# Designing a minibinder against phospholipase A1

The target is phospholipase A1 from Klebsiella pneumoniae.

Target sequence: MGFATDYQFAGWTLRDIEMGYNHDSNGRSDPTSRSWNRLYARLMAQNGNWLVEVKPWYVVGNTDDNPDITKYMGYYRLKVGYQLGEAILSAQGQYNWNTGYGGAELGVSYPITKHVRAYTQIYSGYGESLIDYNFNQTRVGVGLMLNDLF

Starting binder sequence: EIIYLLFQMTWPPDPKIPLPEAFAEFRRRAREVLDALRQGVDLEKIPSEDTFGGFRFRTVVVRR

Predicted starting complex, target first:
Amino acid sequence: MGFATDYQFAGWTLRDIEMGYNHDSNGRSDPTSRSWNRLYARLMAQNGNWLVEVKPWYVVGNTDDNPDITKYMGYYRLKVGYQLGEAILSAQGQYNWNTGYGGAELGVSYPITKHVRAYTQIYSGYGESLIDYNFNQTRVGVGLMLNDLF
Amino acid sequence: EIIYLLFQMTWPPDPKIPLPEAFAEFRRRAREVLDALRQGVDLEKIPSEDTFGGFRFRTVVVRR
Repeated sequence: MGFATDYQFAGWTLRDIEMGYNHDSNGRSDPTSRSWNRLYARLMAQNGNWLVEVKPWYVVGNTDDNPDITKYMGYYRLKVGYQLGEAILSAQGQYNWNTGYGGAELGVSYPITKHVRAYTQIYSGYGESLIDYNFNQTRVGVGLMLNDLF
Repeated sequence: EIIYLLFQMTWPPDPKIPLPEAFAEFRRRAREVLDALRQGVDLEKIPSEDTFGGFRFRTVVVRR
């Protein structure tokens, strides 16, 4: 459940408040099956060209395929964006302050049609995907987005 | 809702997999996803990621 708001403080506008339940899985069979469930909140605010989102979560239900997933993924995601003309520069990631594991993504998107953006990224650390939640690596990528990051 | 079609590689690249072959596989998988979307196939039934050598093709991330 979520709703938009226009609450303002010190130049920031709180745009979105959302709470919900998320089931995420990689759709594979054993031994590569991974999944987890979270209760989450999401807060997104804007100040001029700056966008900031924080998404804390609490893991619930079965984690039998990946019982240590919180050790690597932590308890929240932070996302920061900057609108530079038609481009959006972005950085996002998570870090578990108790364990010291984390991962980060830097990216740039640019519209190529009304509904599609080109996107390029670098990801480094843990949690790039479910199968690699516990694996430290660096990946570079290019692709298409059908919606905005925020 | 956010939907991505991403072609990724691990850095540094695996020298055993030639880039042209990886790009050909990326194009093939991207076409499969686009065809499924045109036919109205449930995106939850399409694998969200797949690999070819050291390259990864990711589809569909439903966010927010």

All structures and effects on binding here are computed predictions, not measurements.

## The binder's first strand and its surroundings

Design 1 changes binder threonine 10 to proline and arginine 58 to leucine. Neither old residue has assignable contacts, because the starting binder cannot be placed reliably on the target. This variant is a keeper, predicted to bind better, and becomes the running best. Pro10 grazes target Thr138 and Arg139, while Leu58 has no lasting partner. Proline may help shape the end of the first strand, but these sparse contacts do not explain the gain.

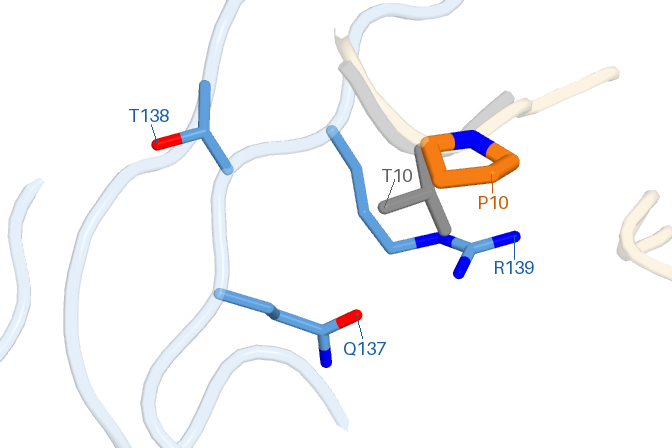
Threonine 10 to proline beside target Gln137, Thr138 and Arg139, with the old side chain gray, the new one orange and target residues blue. Here and below, any dashes link polar atoms that lie close in one sampled model; the text counts only contacts that most of the models share.

Design 2 changes methionine 9 to aspartate, leucine 37 to tyrosine and arginine 64 to histidine. Met9 rests against target Val140 and hydrogen-bonds to it backbone to backbone, as strands pair in a sheet. Leu37 brushes target Phe150, and Arg64 brushes target Asp16 and Arg42. The predicted bond with the target is weaker than in the running best. No reliable placement emerges. A charge beside hydrophobic Val140 could be costly, though any of the changes may contribute.

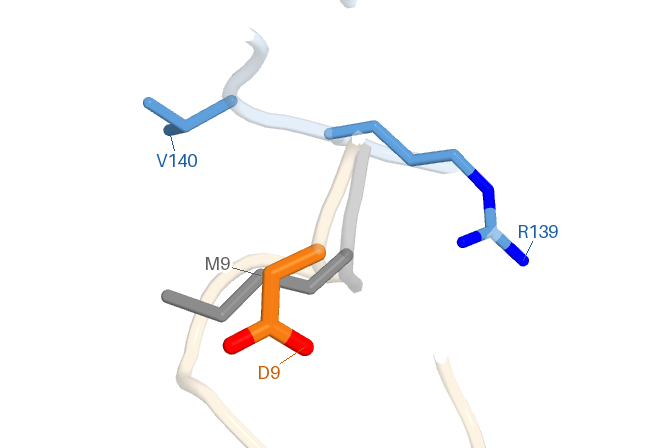
Methionine 9 to aspartate, with target Arg139 and Val140.

Design 3 changes phenylalanine 7 to tryptophan, methionine 9 to tyrosine and glycine 54 to aspartate. Phe7 and Met9 pair with and lean on target Val142 and Val140, respectively, and the Gly54 backbone hydrogen-bonds to target Arg139. Once these changes are introduced, the binder is expected to be weaker. Its position becomes uncertain; perhaps tryptophan is too bulky for the paired strand.

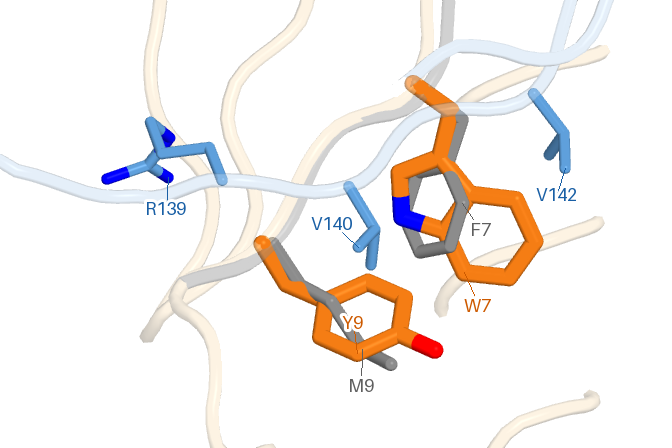
Phenylalanine 7 to tryptophan and methionine 9 to tyrosine, with target Arg139, Val140 and Val142.

Design 4 changes isoleucine 3 to leucine, methionine 9 to phenylalanine and proline 10 to isoleucine. Ile3 pairs with and lies against target Leu146, Met9 does likewise with target Val140, and Pro10 grazes target Thr138 and Arg139. After these changes, the binder is predicted to bind more loosely. It settles into no clear arrangement, so contacts cannot explain why these hydrophobic replacements fall short.

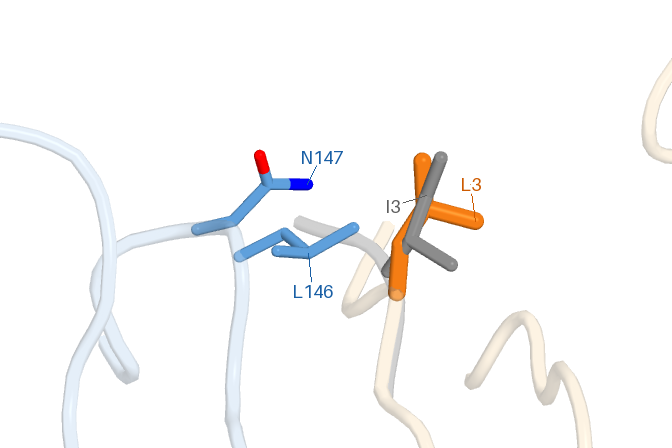
Isoleucine 3 to leucine, with target Leu146 and Asn147.

Design 5 changes tyrosine 4 to histidine, proline 10 to serine and glutamine 39 to alanine. Tyr4 sits against target Tyr119 and Met145, Pro10 skims target Thr138 and Arg139, and Gln39 has no regular partner. The combination is expected to impair binding, so design 1 remains the running best. The binder's placement is again doubtful. Histidine may cover the Tyr119 and Met145 patch poorly, but its effect is not isolated.

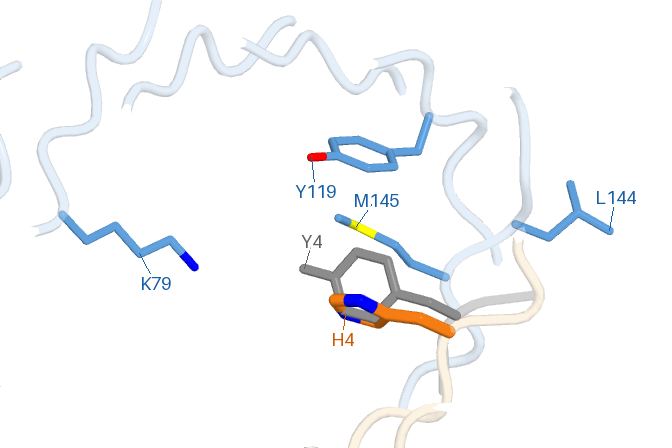
Tyrosine 4 to histidine, with target Lys79, Tyr119, Leu144 and Met145.

## The target's charged loops and neighboring strand

Design 6 changes methionine 9 to tyrosine, glutamate 49 to arginine and glycine 54 to arginine. Met9 lies on target Val140, Glu49 forms a salt bridge with target Arg28, and the Gly54 backbone bonds to target Arg139. The prediction is no gain and no loss, and the changes are not kept. Tyr9 retains the backbone pairing without the packing, and Arg49 has no stable contact. Arg54, however, rests on target Asp132 and Phe135 and forms a salt bridge with Asp132, which may offset those losses.

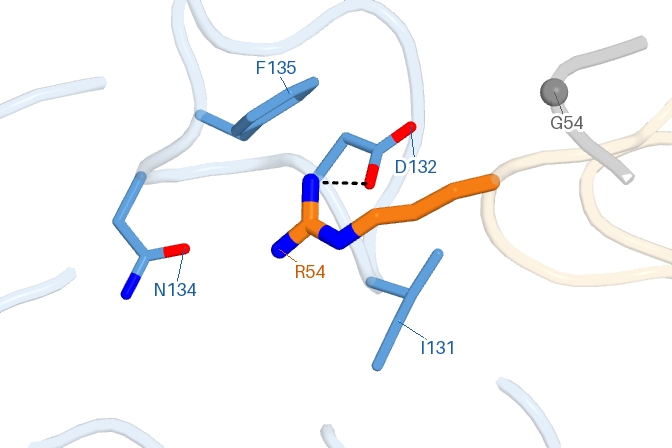
Glycine 54 to arginine, with the old binder laid onto the new pose near target Ile131, Asp132, Asn134 and Phe135.

Design 7 changes phenylalanine 7 to leucine, arginine 38 to glycine and glutamate 49 to arginine. The old residues contact target Val142, Phe150 and Arg28, respectively. Together these changes are predicted to strongly disfavor binding. No dependable complex forms. Glycine may loosen the binder's helix, and Arg49 may repel target Arg28, this time without Arg54 to compensate.

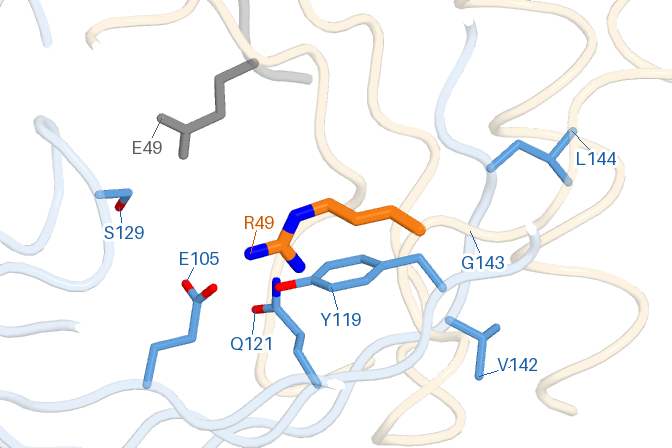
Glutamate 49 to arginine, with the variant laid onto the earlier design's pose and target residues including Tyr119, Gln121, Ser129 and Val142.

Design 8 changes only arginine 56 to serine. Arg56 forms salt bridges with target Glu128 and Asp132 and hydrogen-bonds to target Ser129, but also presses against the like charge of target Arg139. The predicted bond with the target is stronger than in the running best, and Ser56 is carried forward. Serine hydrogen-bonds to Arg139 through both backbone and side chain, and binder Glu49 gains a bond to the backbone of target Ile131. Binder Phe7 loses its packing, and Gly54 its hydrogen bond. A small polar residue plausibly turns repulsion from Arg139 into attraction, which can be worth giving up salt bridges.

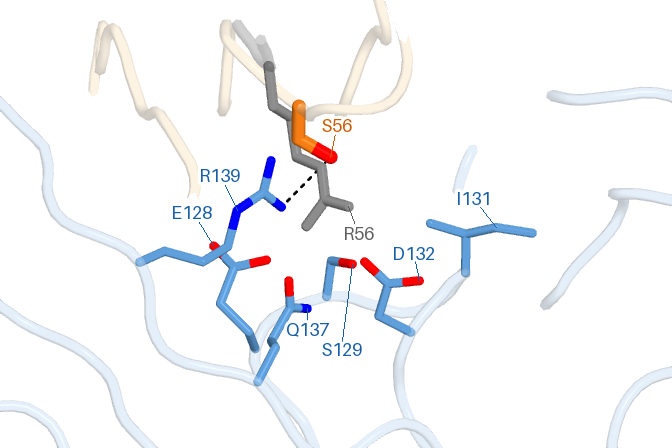
Arginine 56 to serine, with target Glu128, Ser129, Asp132 and Arg139.

Design 9 changes tyrosine 4 to isoleucine, phenylalanine 7 to valine and serine 56 back to arginine. Tyr4 lies on target Tyr119 and Met145, Phe7 now meets target Val142 only through the backbone, and Ser56 bonds to target Arg139. With these changes, the binder becomes tighter in the prediction and is the new running best. Ile4 covers the same patch, Val7 adds packing against Val142, and Arg56 resumes its earlier contacts. Binder Gln8, Phe23 and Phe26 settle against target Arg139, Val142 and Leu144, respectively. Isoleucine and valine are beta-branched and favor strands, so they may seat the binder better, although neither is tested alone.

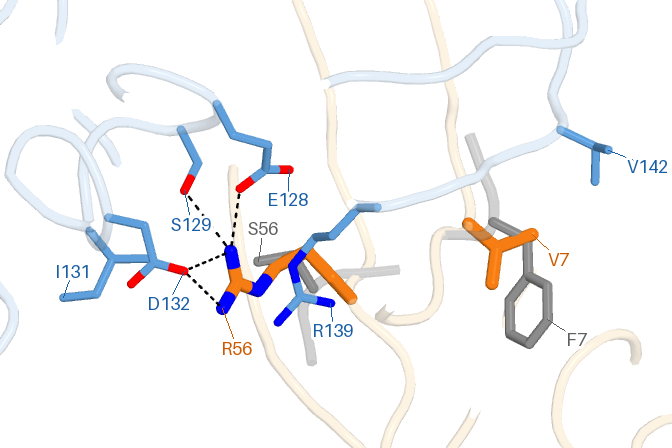
Serine 56 to arginine and phenylalanine 7 to valine, with target Glu128, Asp132, Arg139 and Val142.

## The binder's third strand, tail and paired edge

Design 10 changes leucine 6 to phenylalanine, arginine 56 to tryptophan and arginine 64 to glutamate. Leu6 nestles against target Tyr119 and Gln121, Arg56 bridges to target Glu128 and Asp132, and Arg64 now bridges to target Asp148. This variant is one to drop, predicted to bind far worse. It cannot be positioned with confidence. Removing positive partners of the target's acidic residues is a plausible cause, as is crowding by the new rings.

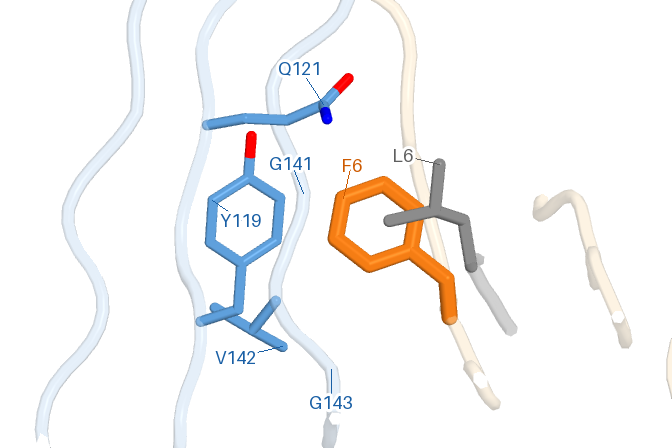
Leucine 6 to phenylalanine, with target Tyr119, Gln121 and Gly141 through Gly143.

Design 11 changes isoleucine 3 to leucine and leucine 58 to arginine. Ile3 pairs with and rests on target Leu146, while Leu58 just reaches target Glu128 and Ser129. The modelled bond is about as strong as in the running best, which stays. Leu3 does the job of isoleucine, and Arg58 gains a salt bridge and a hydrogen bond with Glu128. Losses elsewhere may cancel this: binder Phe26 leaves target Leu144, and binder Ser48 and Glu49 lose bonds to the backbones of target Ser25 and Leu130.

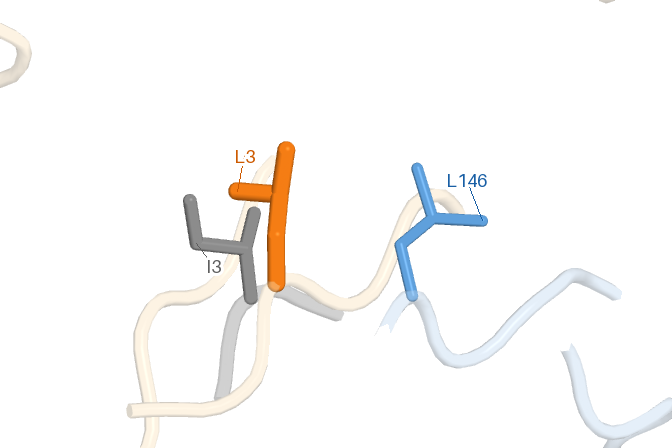
Isoleucine 3 to leucine, with target Leu146.

Design 12 changes isoleucine 3 to leucine and arginine 63 to asparagine. Ile3 lies along target Leu146, and Arg63 has no consistent partner. The binder is expected to be neither tighter nor weaker, and neither change is kept. Leu3 again preserves the contacts, and Asn63 grazes target Asn22, while some helix packing and a hydrogen bond from binder Ser48 lapse. Position 3 seems to accept either aliphatic side chain.

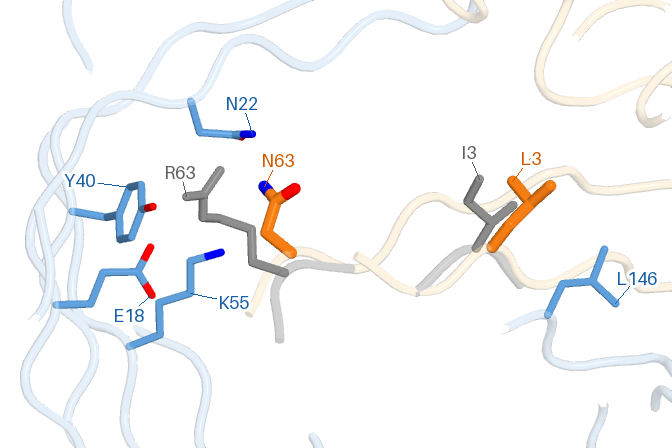
Isoleucine 3 to leucine and arginine 63 to asparagine, with target Glu18, Asn22, Tyr40 and Leu146.

Design 13 changes proline 10 to serine, phenylalanine 55 to tyrosine and arginine 63 to asparagine. Pro10 skims target Thr138 and Arg139, and the other two make no sustained contact. Afterward the binder is predicted to bind as before, so design 9 stands. Ser10 skims the same residues, Tyr55 stays unengaged, and Asn63 brushes target Arg42 and Glu53. These positions appear peripheral, and proline seems dispensable in this background.

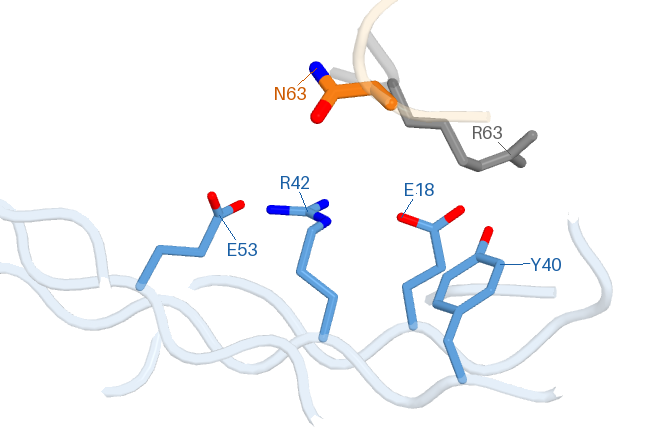
Arginine 63 to asparagine, with target Glu18, Tyr40, Arg42 and Glu53.

## Polar and hydrophobic contacts across the sheet

Design 14 changes glutamine 8 to isoleucine, methionine 9 to leucine and aspartate 50 to methionine. Gln8 hydrogen-bonds to target Gln121 and Glu128 and lies over target Arg139 through Gly141. Met9 pairs with target Val140, and Asp50 forms a salt bridge with target Arg28. These changes are expected to impair binding severely. No trustworthy pose remains. Isoleucine and methionine cannot reproduce the polar bonds of Gln8 and Asp50, which is a likely explanation.

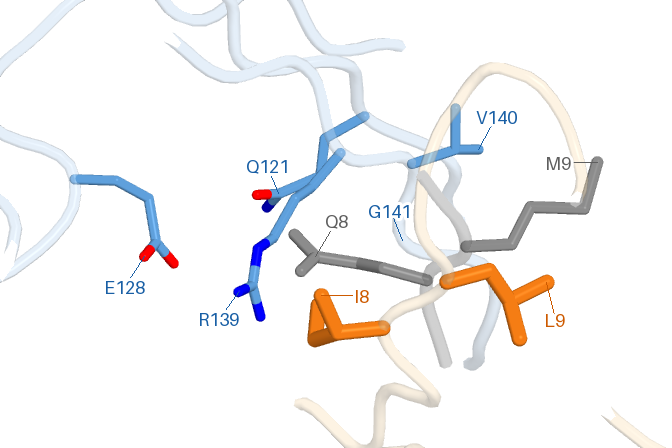
Glutamine 8 to isoleucine and methionine 9 to leucine, with target Gln121, Glu128 and Arg139 through Gly141.

Design 15 changes leucine 6 to asparagine, arginine 56 to tyrosine and arginine 63 to asparagine. Leu6 sits on target Tyr119 and Gln121, Arg56 engages target Glu128, Ser129, Asp132 and Arg139, and Arg63 is unengaged. In the prediction, this set strongly disfavors binding. Asn6 only brushes target Gln121, Val142 and Gly143, Tyr56 finds no partner, and Asn63 grazes target Lys55 and Arg77. Binder Gln8 also loses its bond to Gln121. Since Asn63 is tolerated in earlier designs, suspicion falls on lost packing at position 6 and lost polar bonds at 56.

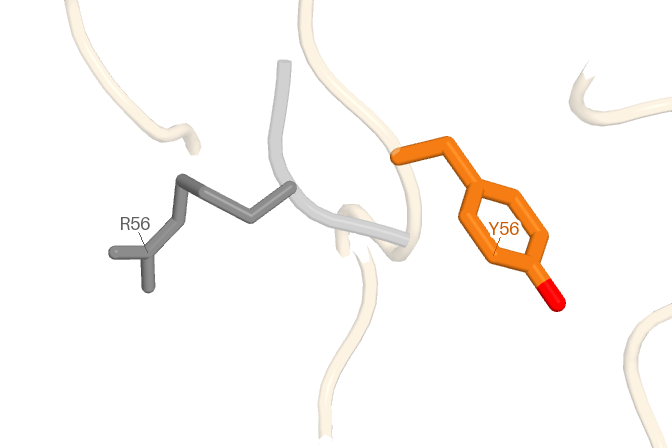
Arginine 56 to tyrosine, with the old binder laid onto the new pose and no target residue near enough to draw.

Design 16 changes leucine 58 to arginine, valine 62 to glutamate and arginine 63 to asparagine. Leu58 lightly touches target Glu128 and Ser129, while Val62 and Arg63 lack regular partners. This variant is a keeper, predicted to bind better, and becomes the running best. Arg58 lies against Glu128 and Ser129, forming a salt bridge with Glu128 and a hydrogen bond to its backbone. Glu62 bridges to target Arg77, and Asn63 skims target Glu18, Asn22 and Tyr40. Earlier designs with Arg58 or Asn63 bring no gain, so the Glu62 bridge is an appealing explanation, though the changes may work only together.

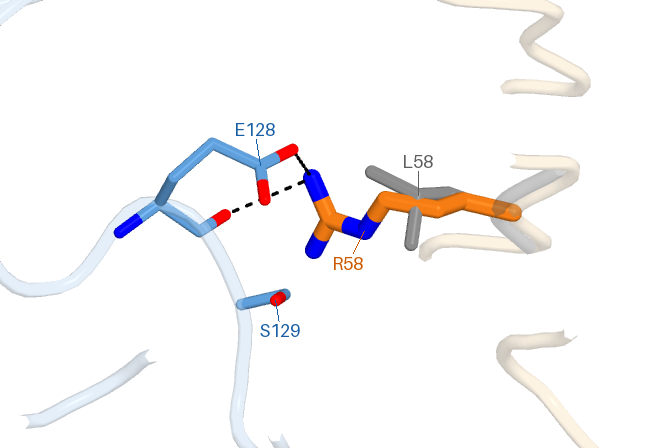
Leucine 58 to arginine, with target Glu128 and Ser129.

Design 17 changes isoleucine 4 to arginine, valine 7 to leucine and tryptophan 11 to phenylalanine. Ile4 covers target Tyr119 and Met145, Val7 pairs with target Val142, and Trp11 pairs with and rests on target Thr138. The computed bond is about as strong as in the running best, and the changes are set aside. All those contacts persist, and Arg4 adds a salt bridge with target Glu105. Lost packing by binder Leu5, Leu6 and Phe26 may balance the gains.

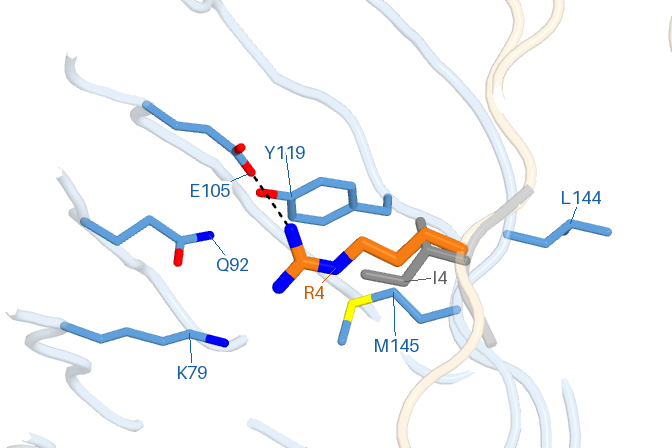
Isoleucine 4 to arginine, with target Glu105, Tyr119 and Met145.

## What this target wants from a binder

The best overall is design 16, predicted to bind far better than the start. It differs from the starting binder by Ile4, Val7, Pro10, Glu62 and Asn63.

Final binder sequence: EIIILLVQMPWPPDPKIPLPEAFAEFRRRAREVLDALRQGVDLEKIPSEDTFGGFRFRTVVENR

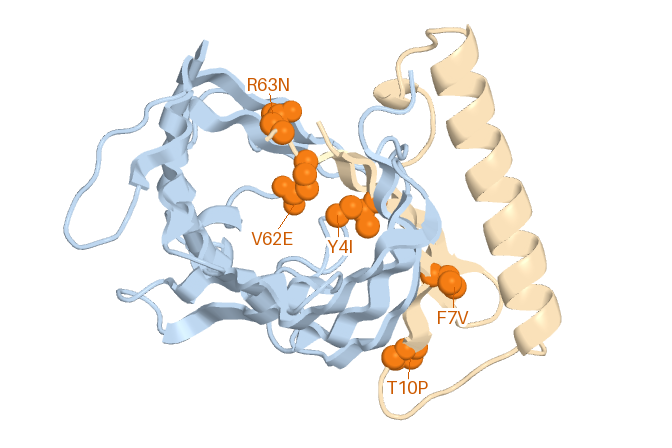
The whole final complex, with the target pale blue, the binder pale orange and side chains that differ from the start as orange spheres.

The predictions favor a binder that extends the target's sheet. Binder positions 3, 5, 7, 9 and 11 pair through their backbones with target Leu146, Leu144, Val142, Val140 and Thr138. Aliphatic side chains suit 3, 5 and 7, methionine is the safest choice at 9, and tryptophan or phenylalanine serves at 11. On the strand's other face, position 4 wants enough hydrocarbon to cover target Tyr119 and Met145, position 6 leucine, and position 8 a hydrogen-bonding glutamine. From the helix, binder Phe23, Phe26, Leu37 and Arg38 cover target Val142, Leu144 and Phe150.

Around this core, the predictions favor matched polar groups. Binder Ser48 and Glu49 hydrogen-bond to the target's loops, while binder Asp50, Arg58 and Glu62 meet target Arg28, Glu128 and Arg77, respectively. Position 56 works as arginine reaching target Glu128 and Asp132, or as serine bonding to target Arg139.

The predictions disfavor designs with an aromatic residue at 56, phenylalanine or asparagine at 6, hydrophobic residues at 8 and 50, aspartate at 9 or glycine at 38. Each of these warnings comes from changes made in combination, so none is pinned to a single residue.